# Side-chain variants of a nanobody against Pectinatus UPF0102 protein EDC37_107119

The surface covered by this nanobody (VHH) includes a helix near the start of the target chain, the loop that follows it, and a strand near the chain's end. It presents a mixture of charged, aromatic and aliphatic side chains. The target is UPF0102 protein EDC37_107119 from Pectinatus.

Target sequence: MKKRNIGRLGENIAADYLRDCGYQILAMNYTAKCGEIDIIAKHEDLIVFVEVKTRKNSLYGTAAQAVDYRKQKKIIRTAYLYITLQQYDVSYRFDVIEIYYNFFGQYKLNHIEGAFEV

Starting binder sequence: QVQLVESGGALVQPGGSLRLSCAASGFTGDVIGLSWYRQAPGKEREWVAAIRVDKGSTSYEDSVKGRFTISRDDARNTVYLQMNSLKPEDTAVYYCARRDREDGIIDRYWGQGTQVTVSS

Predicted complex (target, then binder):
């Protein structure tokens, strides 16, 4: 599977998981000039901006790898643009969902709520 | 041994109502999401409704919104799907799904399904 294709698969897996947990998916692959957000979701009055990290051949149990600060800044900037354009006055949170694939196409999922802050 | 058991499927007339149940047993992880799916003959399994356990918030597929209600009874470890104003298009095998977190990993578990048939 090409690297780009496995990333799209991971994002779809993450979206399915969020739906299973009662989140409303507001956008997938939201792209602006300043950055990109993999998934934007809503839970009650909370808007959640999700970065999906897909890891191949990694063993489950490895500590979650932080999103580097430059990537965080782009996500935060893009999130503020989104909130402003939608005229939302709500709480928000930045999450990471990790997808770990094995050689047989099976996967494990970890959801890190509040992985980084402004 | 983990187990999800759906019940309540039946043959009903259009406009009728049914309540599906899904009883869970044997789980040691923390439940974080409960959902219903359905699969009509010759179609892929599709998401219907979900409830987030810690907040109680719910979501529904557009075609069932206003007619179906998902709920849970913590004491009985059971999730329900109340289906009102049933249409022939709602005919399907209904499956419950459960998302559990154990040791930081989230897995999904399926029941075996219960048949709902809406026909005159």
């Amino acid at each position: 599977m090409k690297k780009r294709n496995i990333g799209r698969l991971g994002e779809n897996i993450a979206a399915d998981y969020l739906r299973d947990c009662g989140y409303q998916i507001l956008a997938m692959n939201y792209t602006a000039k300043c950055g990109e957000i993999d998934i934007i979701a809503k839970h009650e009055d909370l808007i959640v901006f999700v970065e999906v990290k897909t890891r191949k051949n990694s063993l489950y149990g490895t500590a979650a790898q932080a999103v580097d600060y430059r990537k965080q800044k782009k996500i935060i900037r893009t999130a503020y643009l989104y909130i402003t354009l939608q005229q939302y006055d709500v709480s928000y949170r930045f999450d990471v969902i990790e997808i770990y694939y094995n050689f047989f196409g099976q996967y494990k999922l970890n959801h890190i709520e509040g992985a980084f802050e402004v | 041994q983990v187990q999800l058991v759906e019940s309540g499927g039946a043959l009903v007339q259009p406009g009728g109502s049914l309540r599906l149940s899904c009883a869970a047993s044997g789980f040691t992880g923390d439940v974080i999401g409960l959902s219903w799916y359905r699969q009509a003959p010759g179609k892929e399994r599709e998401w219907v409704a979900a409830i987030r356990v810690d907040k109680g918030s719910t979501s529904y597929e557009d075609s069932v919104k206003g007619r179906f209600t998902i709920s849970r009874d913590d004491a009985r470890n059971t999730v329900y799907l109340q289906m009102n104003s049933l249409k022939p298009e709602d005919t399907a095998v209904y499956y419950c799904a459960r998302r559990d977190r154990e040791d930081g990993i989230i897995d999904r578990y399926w029941g075996q399904g219960t048949q709902v048939t809406v026909s005159s």

All structures and outcomes here are computed from a structural model, so they are plausible predictions that no measurement has verified. Residues are numbered sequentially along each chain, without an antibody numbering scheme. Each trial is made in, and compared with, the working design, meaning the best variant so far.

At the outset, binder Y37, A50, R99 and R108 surround D20 of the target helix. In CDR3, binder I106 forms a backbone-to-backbone hydrogen bond with L109 of the target strand, while CDR2 reaches target Y23, H43 and E44.

## CDR1 and CDR3 around the target helix

Trial 1 makes I32F in CDR1, and the prediction is a setback. Binder I32 rests against target Y17 and C21, whereas the phenylalanine variant cannot be placed reliably on the target. A rigid ring may fit poorly where the smaller, branched side chain sits, although there are no new contacts to confirm this.

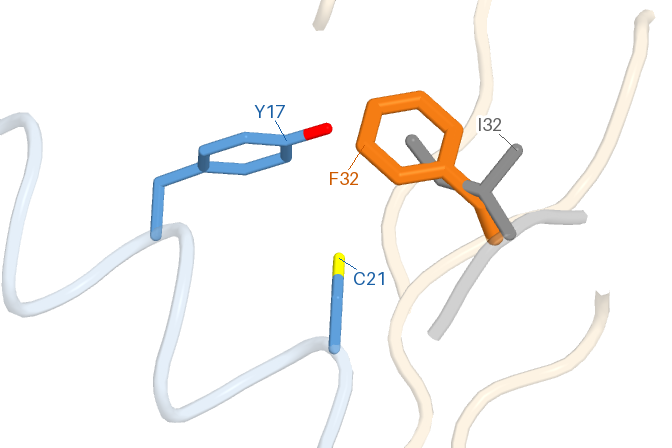
Binder I32F, overlaid on the earlier pose near target Y17 and C21, with the old side chain gray, the new one orange and target residues blue. Only one of the repeated predictions is pictured each time, with dashes for its possible hydrogen bonds; the text counts only contacts that most of the models share.

Introduced into the working design in trial 2, R99Y produces a predicted loss in binding. Binder R99, in CDR3, lies against target Y17, D20 and C21 and forms a salt bridge with D20. Tyrosine hydrogen-bonds to target D20 and the Y17 backbone, but a neutral hydroxyl probably cannot replace the charge pairing. Contacts also change elsewhere, including loss of the salt bridge between binder R52 and target E113.

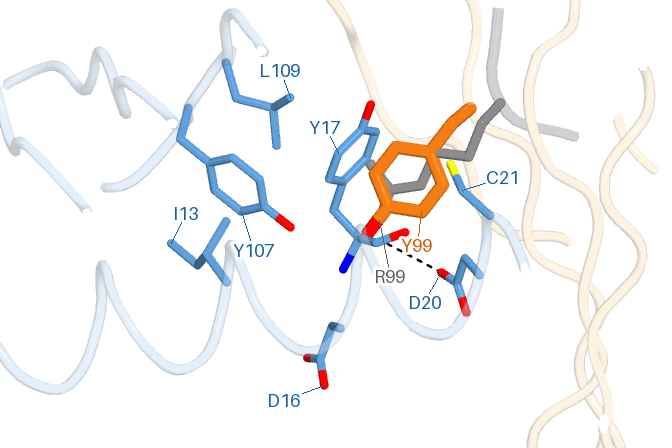
Binder R99Y beside target Y17, D20 and C21.

In trial 3, the expected consequence of R101S is preserved binding. This CDR3 arginine only grazes target H111, and serine makes no lasting contact, so the long charged side chain appears to contribute little. Neutral mutations, like harmful ones, are not carried forward.

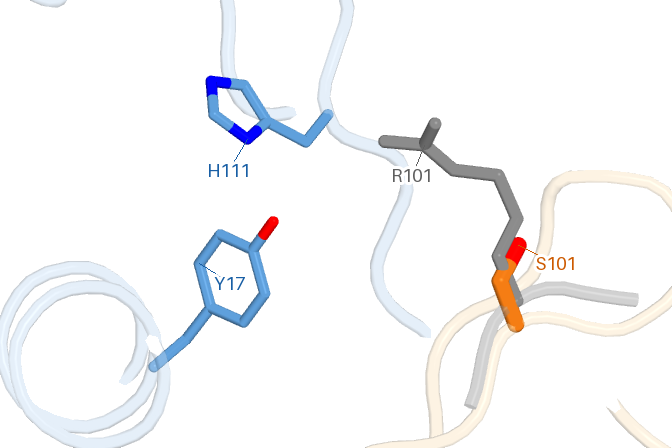
Binder R101S with target Y17 and H111.

If G33K is made in CDR1, as in trial 4, predicted binding goes down sharply. Binder G33 sits just within reach of target D20 and C21, and the lysine variant has no dependable pose. Burying a charged amine without a well-placed partner may be costly even with an acid nearby, but the cause remains uncertain.

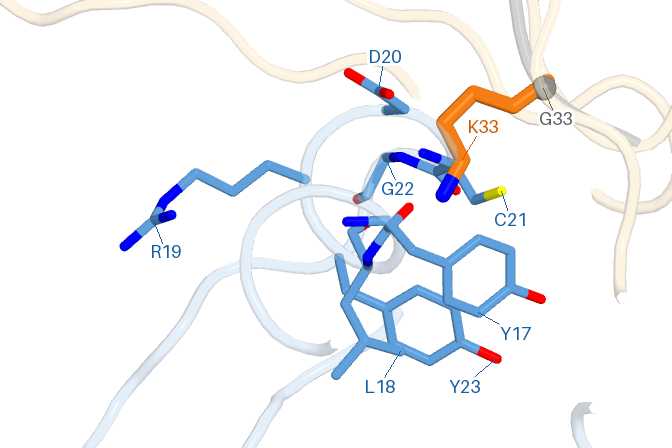
Binder G33K, overlaid on the earlier pose, with target residues Y17 through Y23.

Trial 5 compares R108I with the working design, and the computed outcome is positive for binding. This CDR3 position gives up its salt bridge with target D20 and instead packs against target Y107. The pose shifts: binder W47 gains a hydrogen bond to target D20, binder Y37 meets target D16, and binder I105 meets target N110. Binder I32 leaves target Y17 and C21, and binder R52 loses its hydrogen bond to target Y23.

A plausible reading is that target D20, already paired with binder R99, can spare the second arginine, and that nonpolar packing on the strand seats the framework better against the helix. R108I is carried forward.

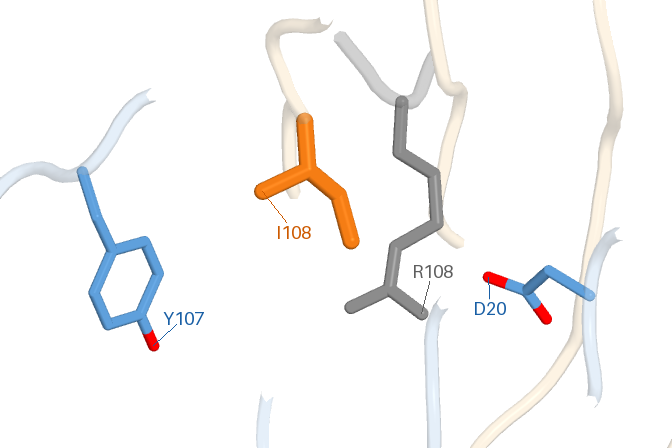
Binder R108I with target D20 and Y107.

## The helix end, CDR2 and the base of CDR3

Trial 6 makes R52H in CDR2, which amounts to a neutral change in predicted binding. In the shifted pose, binder R52 leans on target C21. Histidine contacts target D20, C21 and G22 and hydrogen-bonds to the D20 and G22 backbones. These added bonds may do little more than replace bonds to water.

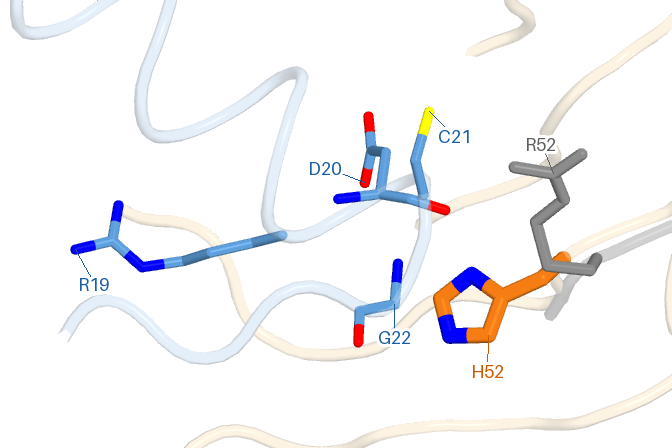
Binder R52H beside target D20, C21 and G22.

Placed in the working design in trial 7, S59T produces a modelled loss in binding. Serine and threonine at this CDR2 position both merely brush target R19 and G22, and binder K55 even gains a salt bridge with target E44. The contacts do not explain the loss.

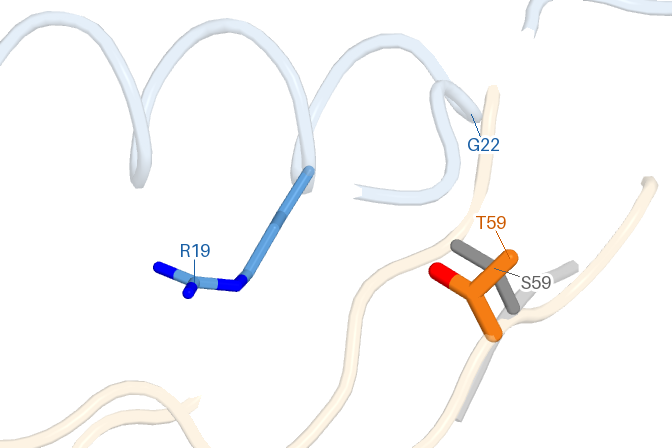
Binder S59T near target R19 and G22.

In trial 8, the predicted consequence of R99Y+I108L is greatly weakened binding. The pair removes the arginine that bridges to target D20 and reshapes the side chain resting on target Y107, and no reliable pose emerges. Trial 2 makes R99Y a likely contributor, but the share of I108L cannot be separated.

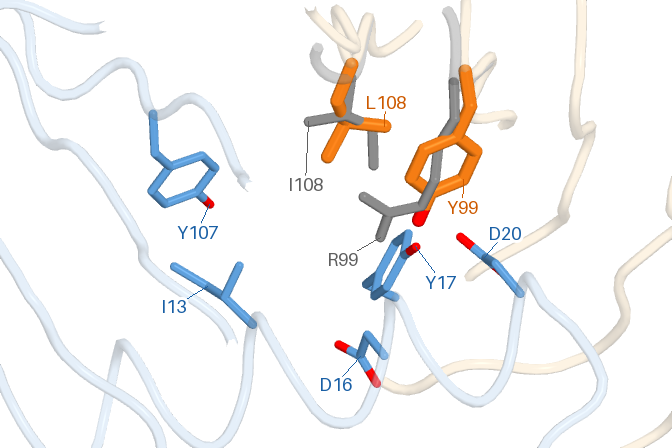
Binder R99Y+I108L, overlaid on the earlier pose, with target Y17, D20 and Y107.

When R52E is made in trial 9, predicted binding stays about level. Glutamate touches target C21 as arginine does, and binder K55 picks up a salt bridge with target E44. Tolerance of a charge reversal suggests that, in this pose, binder position 52 supplies modest packing and depends little on charge.

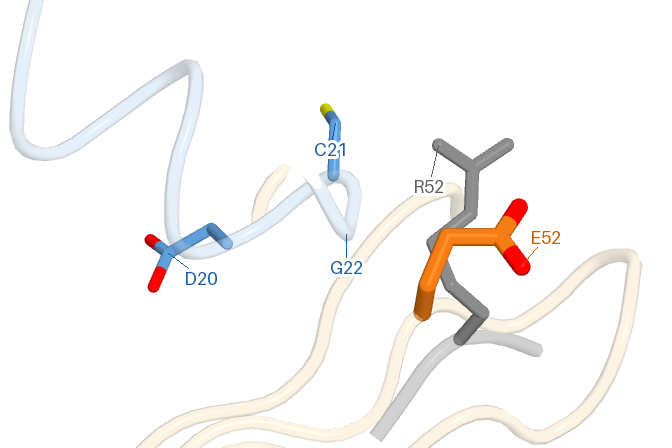
Binder R52E beside target D20, C21 and G22.

Trial 10 sets S59M against the working design, with a computed outcome that is negative for binding. Methionine settles against target G22, where serine makes only glancing contact with target R19 and G22. The added packing does not account for the decline, and shows that a new contact need not improve a prediction.

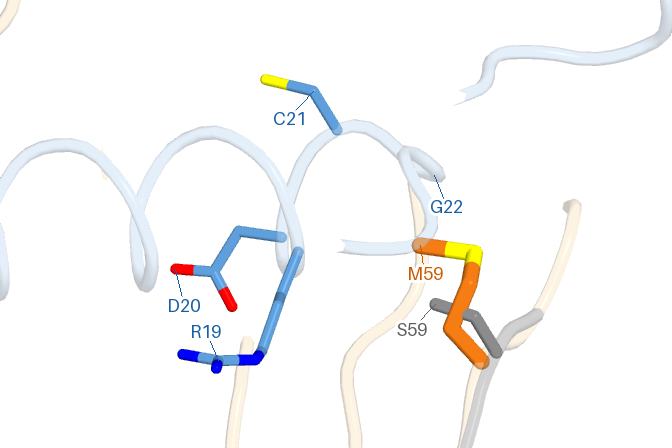
Binder S59M with target residues R19 through G22.

Trial 11 makes R99V, and the prediction is a large setback. Binder R99 lies along target Y17 and pairs with target D20, while the valine variant finds no convincing placement. Valine has neither the reach nor the charge of arginine, and both probably matter here.

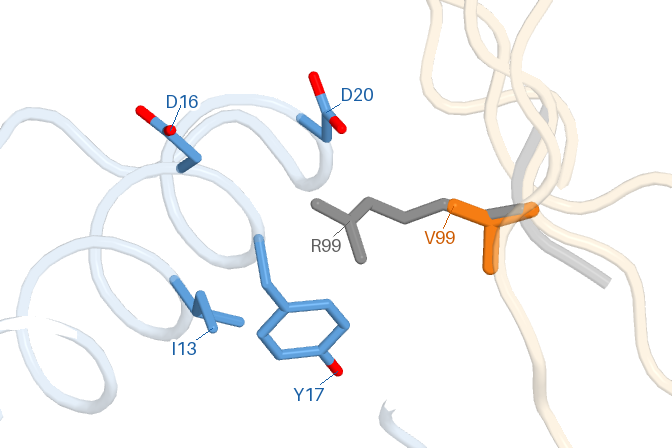
Binder R99V, overlaid on the earlier pose, with target I13, D16, Y17 and D20.

## Contacts across the strand and helix

Introduced together in trial 12, G33V+I105L produce a predicted gain in binding. Binder G33 has no stable contact in the working design, whereas valine packs against target D20. In CDR3, leucine keeps the contacts that isoleucine makes with target K108 and N110. Valine may fill a small gap beside the helix, and leucine may suit the strand better, but neither is tested alone. Both enter the working design.

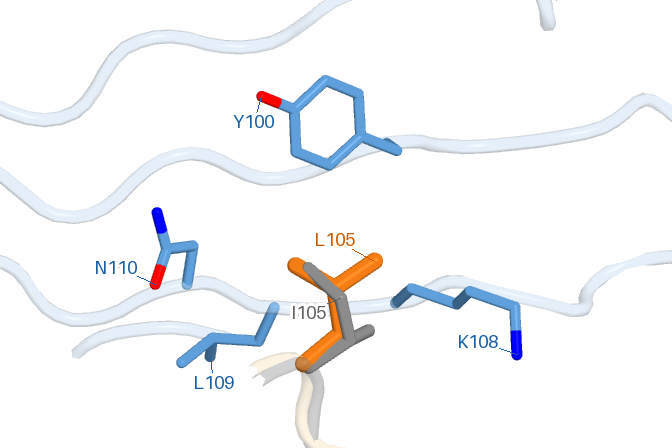
Binder I105L with target Y100, K108, L109 and N110.

In trial 13, the modelled consequence of S59G is preserved binding. Glycine gives up the faint contacts of serine with target R19 and G22. The serine hydroxyl therefore seems dispensable, even though threonine and methionine fare worse at this position.

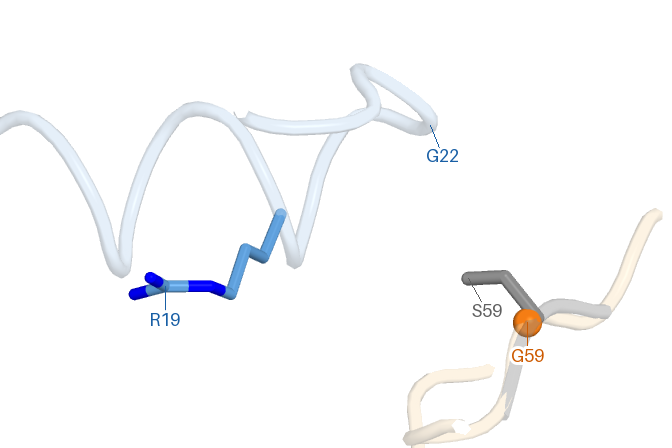
Binder S59G near target R19 and G22.

If L105F is made, as in trial 14, expected binding stays much the same. Phenylalanine retains target K108 and N110 and also reaches target Y60 and Y100. The wider aromatic contact brings no net benefit, perhaps because leucine already covers the useful part of this patch.

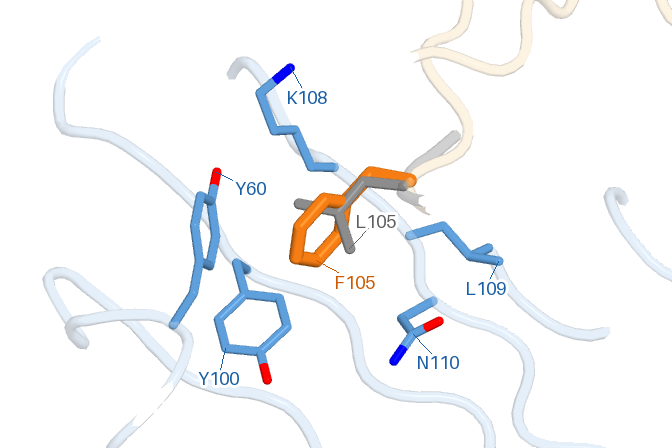
Binder L105F among target Y60, Y100, K108 and N110.

Trial 15 tests R99Y against the present working design, and the computed outcome is strongly negative for binding. Tyrosine keeps the packing against target Y17 and D20, but a hydrogen bond replaces the salt bridge to D20. Because the packing partners are unchanged, the comparison points to the lost positive charge as the likely cause.

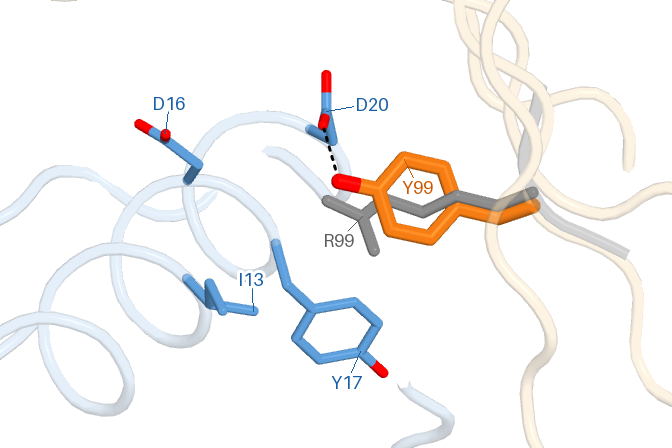
Binder R99Y with target I13, D16, Y17 and D20.

Trial 16 makes D107W in CDR3, and the predicted change is neutral. Binder D107 forms a salt bridge with target K108, while tryptophan lies against the same lysine, and binder I108 loses contact with target Y107. A ring laid along the lysine's hydrocarbon stem may roughly repay the lost interactions.

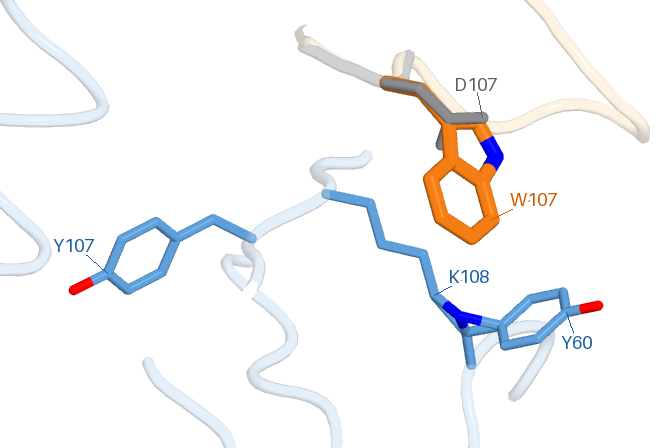
Binder D107W with target Y60, Y107 and K108.

## The helix-facing surface and its rim

Introduced into the working design in trial 17, V33Y+S59Y produce no net change in predicted binding. Binder Y33 keeps the valine's contact with target D20 and adds C21, and binder Y59 rests on target C21 and G22, where serine has little contact. Meanwhile, binder R52 loses its packing and backbone hydrogen bond with target C21. The rings may simply take over surface from the arginine, though their separate effects are unknown.

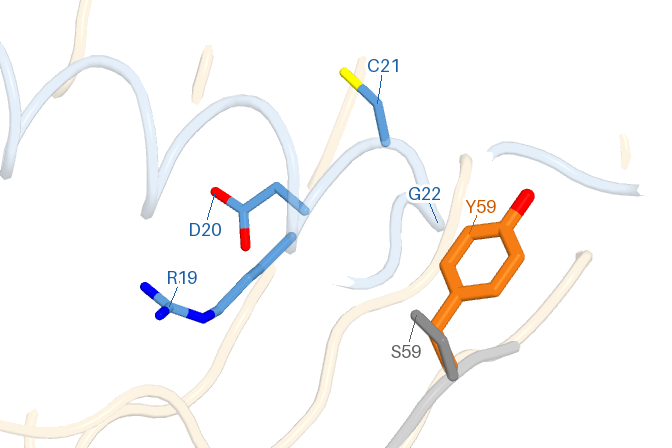
Binder S59Y with target residues R19 through G22.

In trial 18, the expected consequence of L34G+R99Y is much weaker binding. Neither leucine nor glycine at CDR1 position 34 holds a target contact, and tyrosine again exchanges the salt bridge with target D20 for a hydrogen bond. Glycine could loosen the binder's own fold, but R99Y alone gives a large loss in this same background in trial 15.

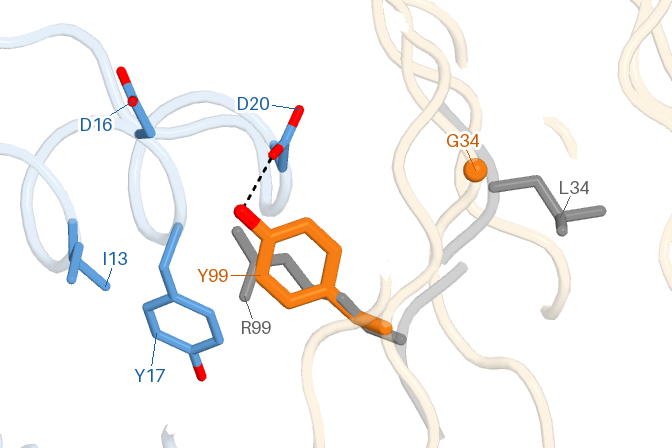
Binder L34G+R99Y with target I13, D16, Y17 and D20.

When K55D is made in CDR2 in trial 19, predicted binding goes up. Neither lysine nor aspartate contacts the target steadily, and the hydrogen bond from binder R52 moves from the backbone of target C21 to that of D20. The charge reversal might adjust the loop or act through longer-range electrostatics, but direct contacts do not explain the gain. K55D is retained.

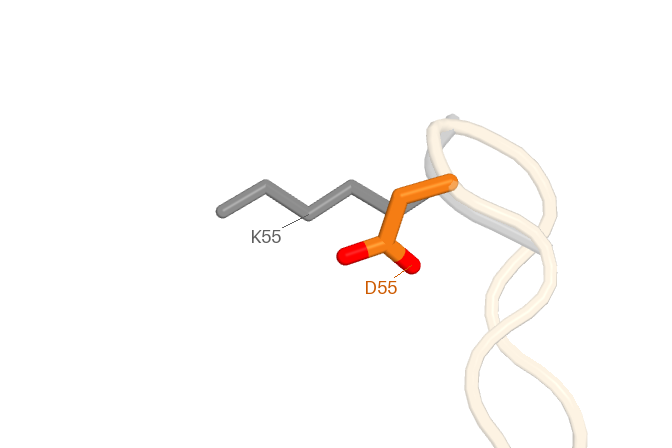
Binder K55D, with no target residue close enough to be drawn.

## The assembled interface

The best design overall carries G33V+K55D+I105L+R108I. It is predicted to bind far better than the starting design, and its interface is modelled with confidence.

Final binder sequence: QVQLVESGGALVQPGGSLRLSCAASGFTGDVIVLSWYRQAPGKEREWVAAIRVDDGSTSYEDSVKGRFTISRDDARNTVYLQMNSLKPEDTAVYYCARRDREDGLIDIYWGQGTQVTVSS

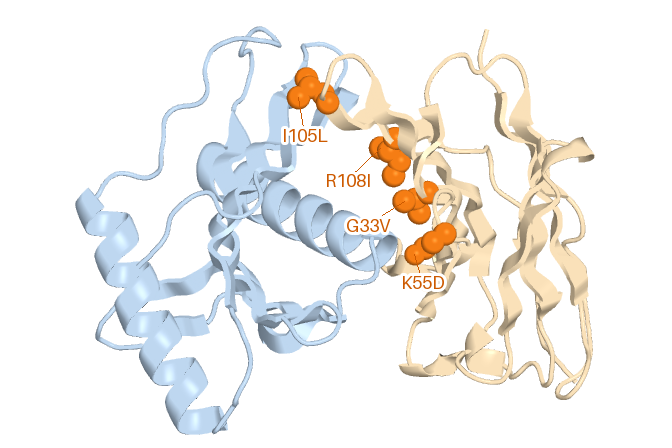
The whole final complex, with the target pale blue, the binder pale orange and side chains that differ from the start as orange spheres.

The predictions favor a binder that encloses target D20. Binder R99 supplies the salt bridge, binder S35, Y37 and W47 supply hydrogen bonds, and binder V33 and A50 add compact nonpolar packing. The framework aromatics Y37 and W47 also cover target D16 and R19, respectively. Of these binder positions, 99 shows the clearest preference, since every variant that loses its arginine fares worse.

Along the target strand, the predictions favor a largely hydrophobic CDR3 segment. Binder I106, which is never varied, pairs with the backbone of target L109 and touches target Y17. Leucine and phenylalanine serve about equally at binder position 105, as do aspartate and tryptophan at 107. Isoleucine is preferred to arginine at binder position 108, possibly through its effect on the pose, since its contact with target Y107 is not a steady feature of the final complex.

In CDR2, binder position 52 accepts arginine, histidine or glutamate, and position 55 does better with aspartate than lysine. The binder substitutions to avoid, in the backgrounds examined, are phenylalanine at 32, threonine or methionine at 59 and, above all, lysine at 33 and tyrosine or valine at 99.